Researcher: What surface of the target does this antibody Fv cover?

Modeller: It covers a patch of loops and flanking helices on a bacterial PTS EIIA type-2 domain-containing protein. All structures and binding outcomes here are computed, not measured.

Researcher: The target sequence is: MSFLARLRPELVHVAPPWRTFGATVTGLVDSLVSAGTLDAEVRDDAVRAVMTREDESSTALLDIGVGVPHARLAGLRQAVVALAVSRAGLYEPVPTVPVATVALVLSPPSATADHLRILTDIATLLRSPELRAALLAAPDADAALAALGTHARAIPSR

The starting design is: VH: EVQLVESGGGLVQPGGSLRLSCAASGFLLLLYSIHWVRQAPGKGLEWVASIYTFKGKTSYADSVKGRFTISADTSKNTAYLQMNSLRAEDTAVYYCARASITFRDRQAHLYLDYWGQGTLVTVSS VL: DIQMTQSPSSLSASVGDRVTITCRASQSIGDRLAWYQQKPGSAPSLLIYSASKLHSGVPSRFSGSRSGTDFTLTISSLQPEDFATYYCQQSDSDFRLTFGQGTKVEIK

Computed backbone of the complex, before any changes:
């Protein structure tokens, strides 16, 4: 899976202290910079691009508490992803309806096929209530990645 | 380059059936709601049905409930409207549209940001 | 169900005129209102969402506002390409949609 292949433990955040959409996006983008998958020079542009894109059309899947914030970013060489999970919730688009799992995607403007494939992978995986529960119960990033890997192998043809 | 293309319209007798298709490109149908909106000749816009494709949750206007079924095939990135027990008053151009949602003032705001070209359904003996 | 009442049902105006179209909701909907333009022979296109936010690519001569349950679409200086029918639309908590009956704008 393109989504899972782009994740590493330092790009997966379990129970981070983020409680707003802005804090969650900023934290995920900062982890991409720290992991060397995003240039520090484009960090502010990345946050702004995701915030602007979300303001126009929310990516929150409220029925399952999942958000898929994403944007196209000039200067990016390949698509990059990061993941956060928190039983406490990461943000609330409407009162009392938390988003507890966030998958961030940044893609080059020219990489439409990869962009759509990564989003398809995220949606296919996170439709599983068993996977979502396993992610929220994970004690750390390695456990979360293991749960993703196990459920990815169980998915029939896509 | 978001695009929606309707097909499957045509002439049908009262009591007949027809299936409309809405092929999506440039975005994943799975992450959005798709709405069917119709317009009878010389008339205004009338909402018909919607599907939130991720969960398969559907809603229908009272005028079509029990006769029309909206569905989606995410593997083909296509939504459908199955129309049964057609009546003369169902004659219209049928549009499919993608819904976007934004959250403001702690409420969801829904709007139809991309529309197909429409397909004409004529129900006449 | 929430009813949306548009006025006027039609109007004629000259190029350069300021045009106002009103939509009234039968109960409070906050800013959950969108405006659409439909040119003859074409599908509708989005102009304004959330009562006052311009959709990408829409000319700045279009604006929207709200006062209570009354919503206004304004064209500050009517252009020949603005000949069209305009619709307001609201959605409820189950994302059922209601359109106003439309306002036809004819260019003199």
């Amino acid at each position: 899976m393109s989504f899972l292949a782009r994740l590493r433990p330092e790009l997966v955040h379990v129970a981070p202290p983020w409680r707003t959409f802005g804090a969650t996006v900023t934290g995920l983008v900062d982890s991409l910079v720290s992991a060397g998958t995003l240039d520090a020079e484009v960090r502010d542009d990345a946050v702004r691009a995701v915030m602007t894109r979300e303001d126009e059309s929310s990516t929150a899947l409220l029925d399952i508490g999942v958000g898929v914030p994403h944007a196209r970013l000039a200067g990016l060489r390949q698509a990059v992803v990061a993941l956060a999970v928190s039983r406490a919730g990461l943000y609330e688009p409407v009162p009392t309806v938390p988003v507890a799992t966030v998958a961030l995607v940044l893609s080059p403007p020219s990489a439409t096929a990869d962009h759509l494939r990564i989003l398809t992978d995220i949606a296919t995986l996170l439709r599983s209530p068993e996977l979502r529960a396993a992610l929220l119960a994970a004690p750390d990033a390695d456990a979360a990645l293991a749960a993703l890997g196990t459920h990815a192998r169980a998915i029939p043809s896509r | 380059e978001v695009q929606l293309v309707e097909s499957g319209g045509g002439l049908v007798q009262p009591g007949g059936s027809l299936r409309l298709s809405c092929a999506a490109s440039g975005f994943l149908l799975l992450l959005y709601s798709i709405h069917w909106v119709r317009q009878a000749p010389g008339k205004g816009l009338e909402w018909v049905a919607s599907i939130y494709t991720f969960k398969g949750k559907t809603s229908y206007a009272d005028s079509v409930k029990g006769r029309f079924t909206i569905s989606a095939d995410t593997s083909k990135n296509t939504a459908y409207l199955q129309m049964n027990s057609l009546r003369a008053e169902d004659t219209a151009v049928y549009y499919c549209a993608r819904a976007s949602i934004t959250f403001r003032d702690r409420q969801a705001h829904l709007y139809l940001d991309y529309w197909g070209q429409g397909t004409l359904v004529t129900v006449s003996s | 169900d929430i009813q949306m009442t548009q006025s006027p049902s039609s109007l004629s105006a000259s190029v350069g005129d300021r045009v106002t179209i009103t939509c009234r909701a039968s109960q409070s909907i906050g800013d959950r209102l969108a405006w659409y333009q439909q040119k003859p022979g074409s599908a509708p296109s989005l102009l304004i969402y959330s009562a006052s936010k311009l959709h990408s690519g829409v000319p700045s001569r279009f604006s929207g506002s709200r006062s209570g349950t009354d919503f206004t679409l304004t064209i500050s200086s009517l252009q020949p390409e603005d000949f069209a029918t305009y619709y307001c639309q609201q959605s409820d908590s189950d994302f059922r949609l209601t359109f106003g009956q439309g306002t036809k704008v004819e260019i003199k």

Numbering runs sequentially along each chain. H: and L: mark the binder's heavy and light chains, and target residues have no prefix. What happens with H:Leu28 to His plus H:Tyr111 to Phe?

Modeller: H:Leu28, in CDR-H1, rests against Leu116 and Leu119, while H:Tyr111, in CDR-H3, hydrogen-bonds to the Glu56 backbone. Predicted affinity is lower than for the parent sequence, meaning the best design so far. The histidine hydrogen-bonds to Thr120, and the phenylalanine, lacking a hydroxyl, only grazes Glu56. Either the lost leucine packing or the lost backbone bond could be responsible.

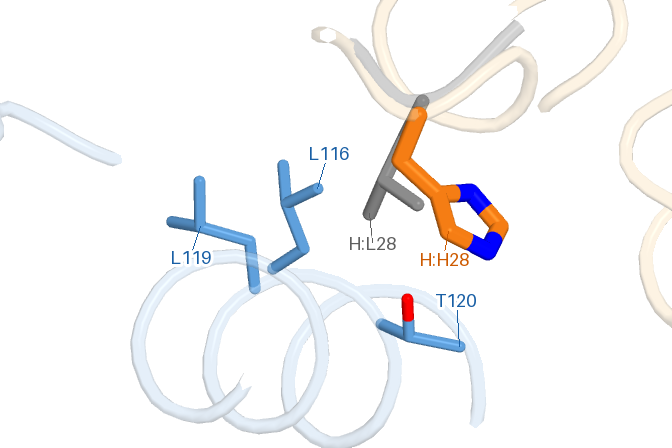
H:Leu28 to His near Leu116, Leu119 and Thr120, with the old side chain gray, the new one orange and target residues blue. Each close-up shows one of several predicted models, with close polar atoms joined by dashes; the description keeps to bonds found in a majority of the models.

Researcher: What about H:Leu31 to Asn, H:Tyr32 to Trp and H:Arg106 to Val?

Modeller: In CDR-H1, H:Leu31 touches Leu61 and Leu119, and H:Tyr32 hydrogen-bonds to Arg53. In CDR-H3, H:Arg106 lies against Pro95. This variant underperforms badly in silico. Its placement on the target is too uncertain for contacts to explain why.

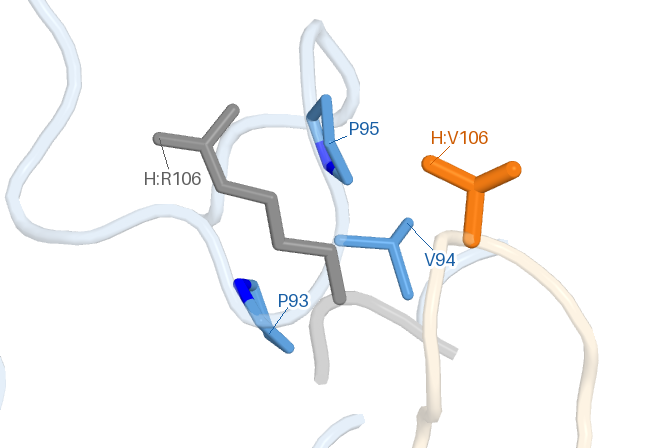
H:Arg106 to Val near Pro93, Val94 and Pro95, with the variant laid onto the earlier pose.

Researcher: And H:Phe54 to Met with L:Asp94 to Arg?

Modeller: H:Phe54, in CDR-H2, contacts Leu61, Ile64, Ala123 and Arg127, with a backbone hydrogen bond to that arginine. L:Asp94, in CDR-L3, has no stable contact. The pair outperforms in silico and is carried forward. Methionine keeps the packing against Ile64, Ala123 and Arg127, while H:Lys55 gains Ile64 and H:Phe103 gains Ala60. A flexible side chain may let neighbours settle, though L:Arg94 could contribute even without steady contact.

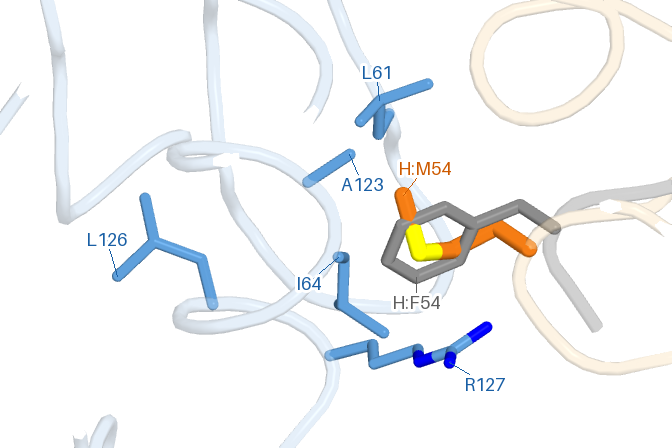
H:Phe54 to Met among Leu61, Ile64, Ala123 and Arg127.

Researcher: What does H:Tyr52 to Arg do?

Modeller: This CDR-H2 tyrosine sits against Leu61 and Asp63. Predicted affinity is higher, so the mutation joins the parent sequence. Both the new arginine and H:Lys57 form salt bridges with Asp63, suggesting that positive charge suits this acidic spot.

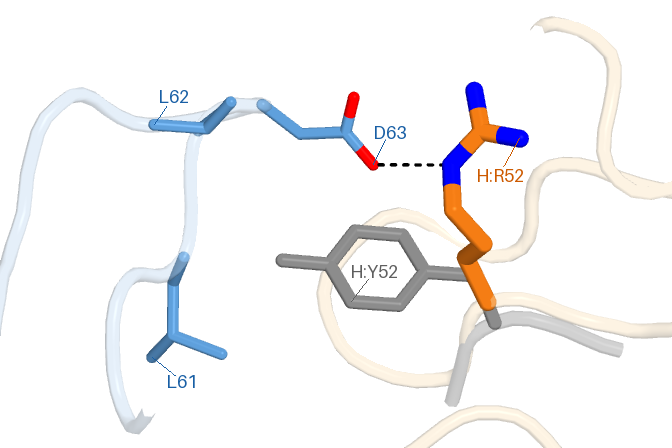
H:Tyr52 to Arg beside Leu61, Leu62 and Asp63.

Researcher: How about H:Leu28 to Phe with L:Phe95 to His?

Modeller: H:Leu28 now touches Leu119 and Thr120, and L:Phe95 has no regular target partner. Together the mutations lower predicted affinity. H:Phe28 meets Thr120 and Ala123, H:Met54 loses Ala123, and L:His95 stays unengaged. The ring may crowd the methionine, but its effect is not isolated.

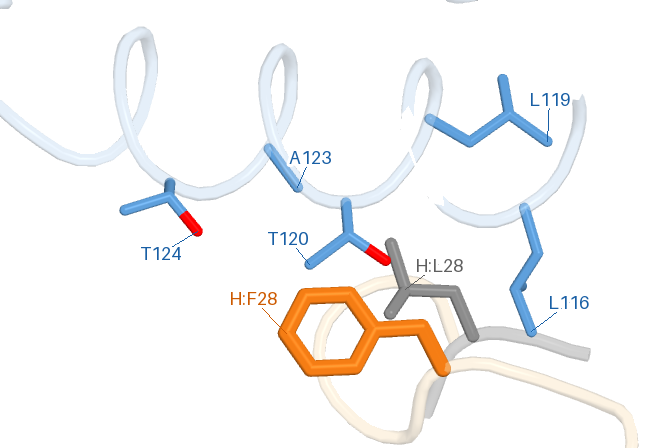
H:Leu28 to Phe near Leu119, Thr120 and Ala123.

Researcher: And H:Leu31 to Val alone?

Modeller: The leucine spans Leu61 on a target loop and Leu119 on a helix. With valine, predicted affinity is far lower. Only the Leu61 contact survives, probably because valine is too short to bridge the two.

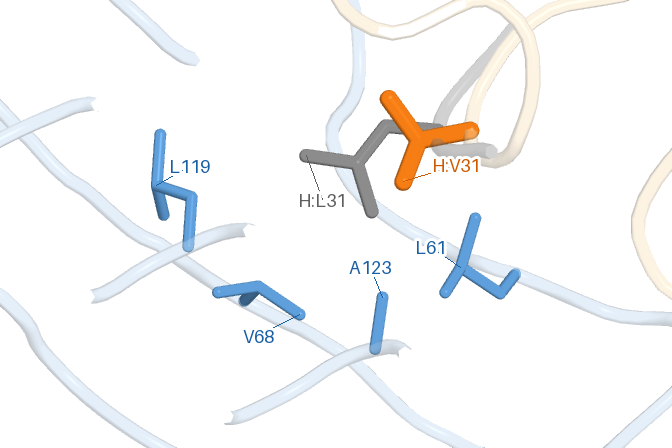
H:Leu31 to Val near Leu61, Val68 and Leu119.

Researcher: What about H:Leu31 to Glu?

Modeller: It replaces the same contacts with Leu61 and Leu119, and it underperforms in silico. The binder shifts, and glutamate forms a salt bridge with Arg53, hydrogen-bonds to His70 and still touches Leu119. H:Leu30 moves from Ala123 to Leu116, Leu119 and Thr120, as H:Leu28 loses the latter two. The polar bonds apparently fail to repay the lost packing.

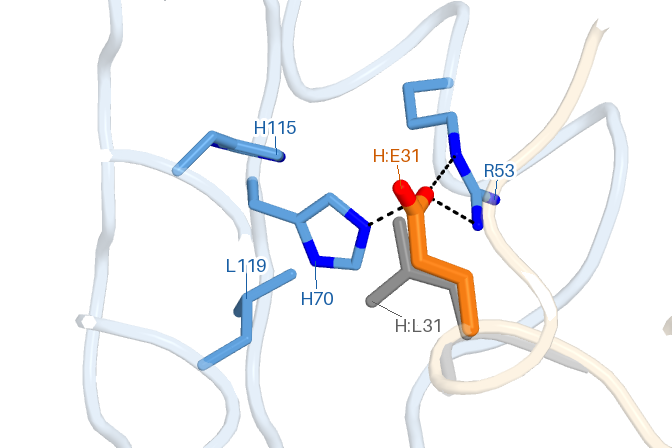
H:Leu31 to Glu near Arg53, His70 and Leu119, with the old binder laid onto the new pose.

Researcher: And H:Leu31 to Gln?

Modeller: Again the leucine between Leu61 and Leu119 goes. Predicted affinity is much lower. Glutamine touches Leu61 but misses Leu119, as valine does, and lacks the charge for a salt bridge with Arg53. H:Lys55 gains a hydrogen bond to the Asp63 backbone but approaches Arg132, which may repel it.

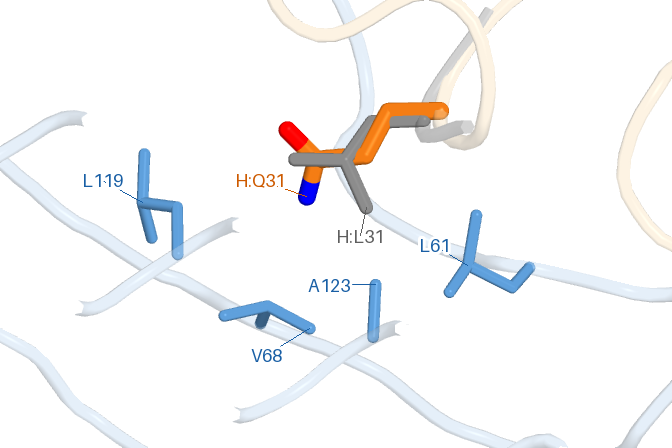
H:Leu31 to Gln near Leu61, Val68 and Leu119.

Researcher: Suppose H:Leu31 to Glu comes with H:Ser100 to Asn and H:Phe103 to Ile.

Modeller: H:Leu31 bridges the two target leucines. In CDR-H3, H:Ser100 hydrogen-bonds to Ser57, and H:Phe103 nestles among Ser58, Ala60, Leu62, Pro93 and Val94. In silico, the combination underperforms. The shifted pose and glutamate contacts recur, and asparagine keeps the Ser57 bond. Isoleucine reaches only Ser58 and Pro93, so the added mutations seem to offer little compensation.

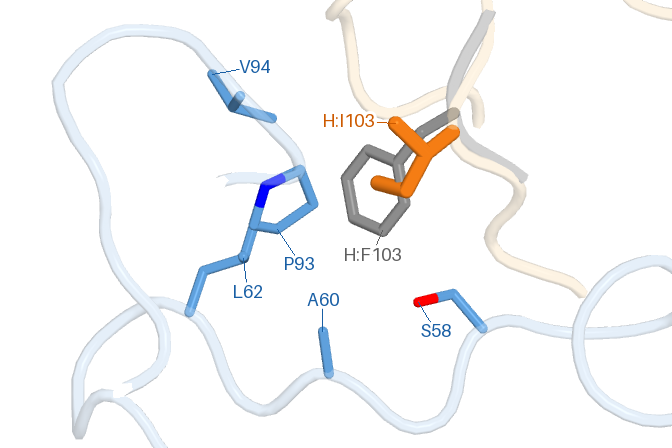
H:Phe103 to Ile among Ser58, Ala60, Leu62, Pro93 and Val94.

Researcher: What about H:Leu31 to Glu with H:Lys55 to Ile and L:Phe95 to His?

Modeller: H:Leu31 touches Leu61 and Leu119, H:Lys55 in CDR-H2 lies against Asp63 and Ile64, and L:Phe95 has no lasting contact. Predicted affinity is higher, and all three enter the parent sequence. In the shifted pose, glutamate again engages Arg53, His70 and Leu119, while isoleucine covers Leu61 and Ile64. It plausibly restores the Leu61 packing that glutamate gives up. L:His95 finds no steady partner, but this step cannot exclude a contribution from it.

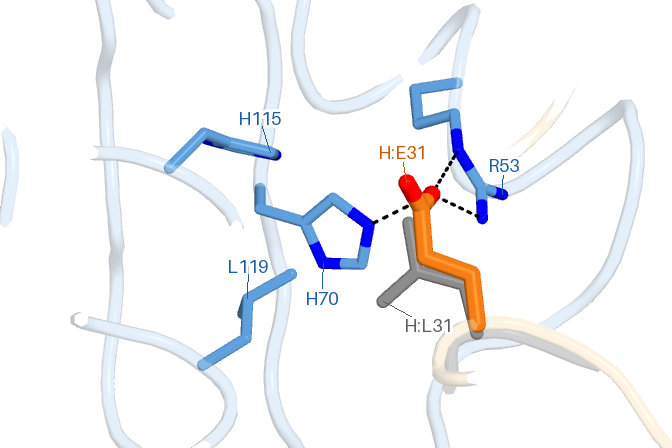
H:Leu31 to Glu beside Arg53, His70 and Leu119, with the old binder overlaid on the new pose.

Researcher: What does L:Asp92 to Leu do?

Modeller: This CDR-L3 aspartate has no consistent target contact. Predicted affinity is about the same, so the parent sequence stays. Leucine is equally unengaged. L:Arg94 and L:His95 form bonds with Asp63 while H:Lys57 loses its salt bridge there, perhaps an even trade.

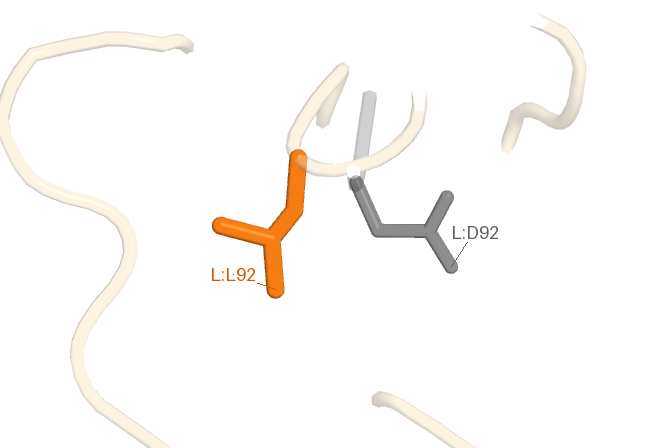
L:Asp92 to Leu, with no target residue close enough to draw.

Researcher: And H:Phe103 to Ile with H:Ala108 to Glu?

Modeller: H:Phe103 lies between the target loops carrying Leu62 and Pro93, and H:Ala108, also in CDR-H3, just brushes Val94. The variant roughly ties in silico and is not kept. Isoleucine loses Ala60, Leu62 and Val94, but glutamate reaches Leu62, which may compensate.

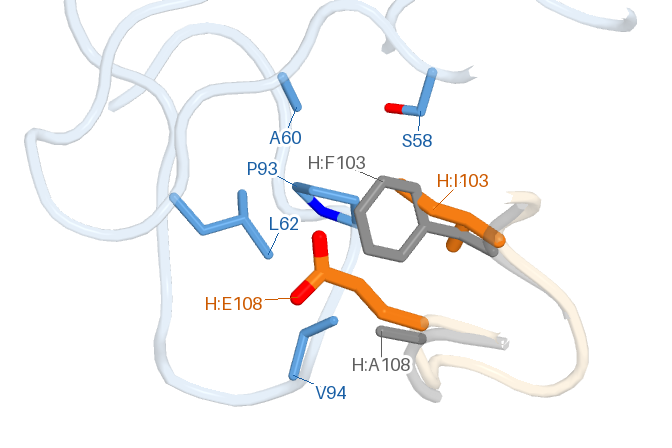
H:Phe103 to Ile and H:Ala108 to Glu near Ser58, Leu62, Pro93 and Val94.

Researcher: How do H:Ile55 to Leu and H:Arg106 to Lys fare?

Modeller: H:Ile55 covers Leu61 and Ile64, while H:Arg106 touches Pro95 and forms a salt bridge with Glu92. Predicted affinity hardly moves, and neither is retained. Leucine preserves the packing and adds a backbone hydrogen bond to Arg127, while lysine keeps Pro95 but loses Glu92. These conservative changes may offset each other.

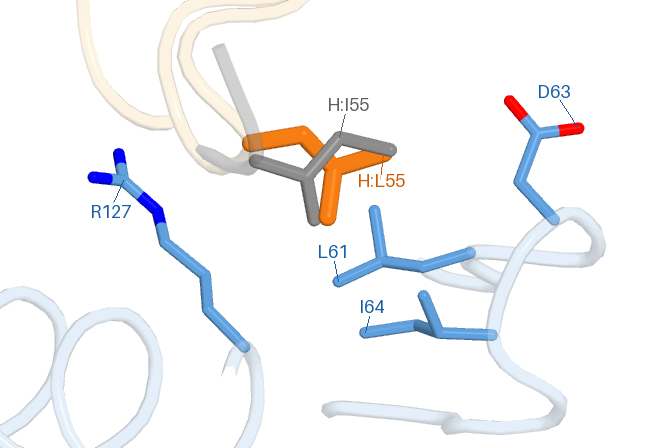
H:Ile55 to Leu near Leu61, Ile64 and Arg127.

Researcher: What about L:Arg32 to Phe?

Modeller: This CDR-L1 arginine makes no persistent contact with the target. Replacing it lowers predicted affinity. Phenylalanine makes none either, but H:Arg106 loses its Glu92 salt bridge while H:Ile101 gains packing against Ser58. The effect may be indirect, and the contacts do not settle it.

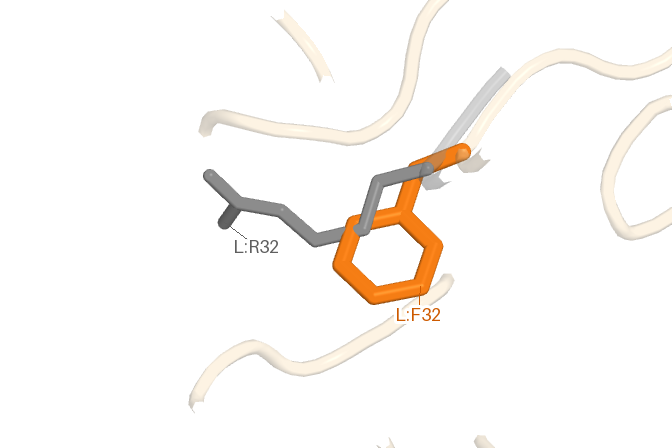
L:Arg32 to Phe, with no target residue within drawing range.

Researcher: And H:Arg52 to Asn, H:Phe103 to Ile and H:Ala108 to Leu?

Modeller: H:Arg52 now rests on Leu61, H:Phe103 sits between its two target loops, and H:Ala108 skims Val94. Performance in silico is essentially level, leaving the parent sequence in place. Asparagine scarcely reaches Leu61, and isoleucine keeps only Ser58 and Pro93. The new leucine covers Leu62 and Val94, possibly replacing what the ring supplied.

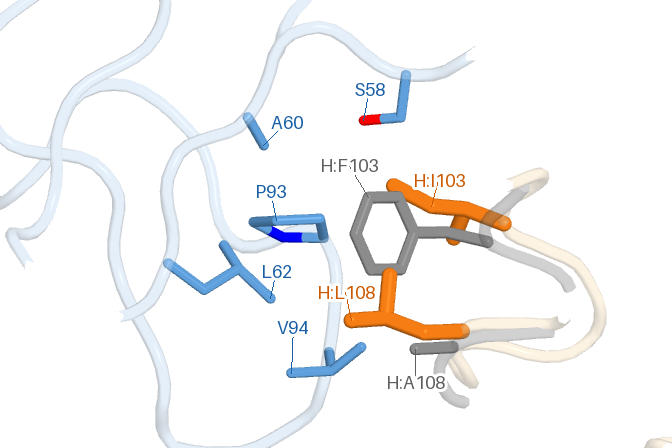
H:Phe103 to Ile and H:Ala108 to Leu near Ser58, Leu62, Pro93 and Val94.

Researcher: What happens with H:Ala108 to Leu and H:Tyr111 to Leu?

Modeller: The old residues only graze Val94 and Glu56, respectively. There is little change in predicted affinity, and the pair is dropped. H:Leu108 lightly brushes Leu62 and Val94, and H:Leu111 has no stable contact, so neither position seems to carry much here.

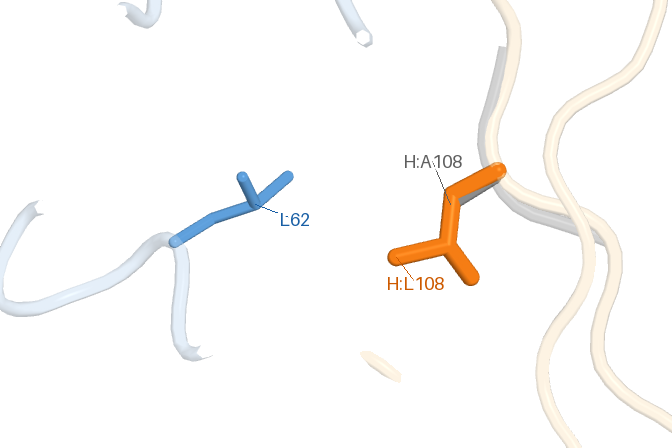
H:Ala108 to Leu beside Leu62.

Researcher: Which design is best overall?

Modeller: The one combining H:Leu31 to Glu, H:Tyr52 to Arg, H:Phe54 to Met, H:Lys55 to Ile, L:Asp94 to Arg and L:Phe95 to His. Its predicted affinity is far higher than the starting design's, and its interface is modelled with confidence.

Its sequence is: VH: EVQLVESGGGLVQPGGSLRLSCAASGFLLLEYSIHWVRQAPGKGLEWVASIRTMIGKTSYADSVKGRFTISADTSKNTAYLQMNSLRAEDTAVYYCARASITFRDRQAHLYLDYWGQGTLVTVSS VL: DIQMTQSPSSLSASVGDRVTITCRASQSIGDRLAWYQQKPGSAPSLLIYSASKLHSGVPSRFSGSRSGTDFTLTISSLQPEDFATYYCQQSDSRHRLTFGQGTKVEIK

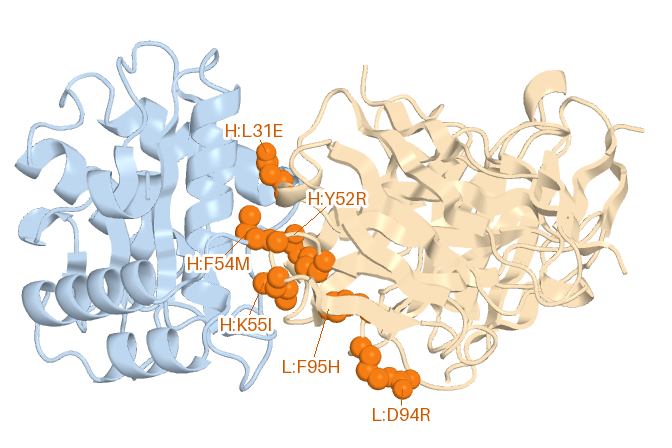
The final complex, with the target pale blue, the binder pale orange and side chains that differ from the start as orange spheres.

Researcher: So what does this target want from a binder?

Modeller: The predictions favor heavy-chain hydrophobic packing supported by complementary charges. H:Leu28 and H:Leu30 cover the helix around Leu116, flexible H:Met54 reaches Leu61, Val68, Leu119 and Ala123, and isoleucine or leucine at H:55 covers Leu61 and Ile64. H:Ile101 makes backbone hydrogen bonds with Ser57 and Ser58. H:Phe103 fits between the loops, although isoleucine is tolerated alongside a larger residue at H:108. Salt bridges join H:Lys57 to Asp63, H:Arg106 to Glu92 and H:Glu31 to Arg53.

That glutamate is favored only in the company of H:Ile55 and L:His95, and otherwise leucine does better. The predictions argue most strongly against residues at H:31 that lose Leu119, such as valine and glutamine. They also disfavor phenylalanine at L:32 and, less certainly, rings at H:28, which appear only alongside other mutations.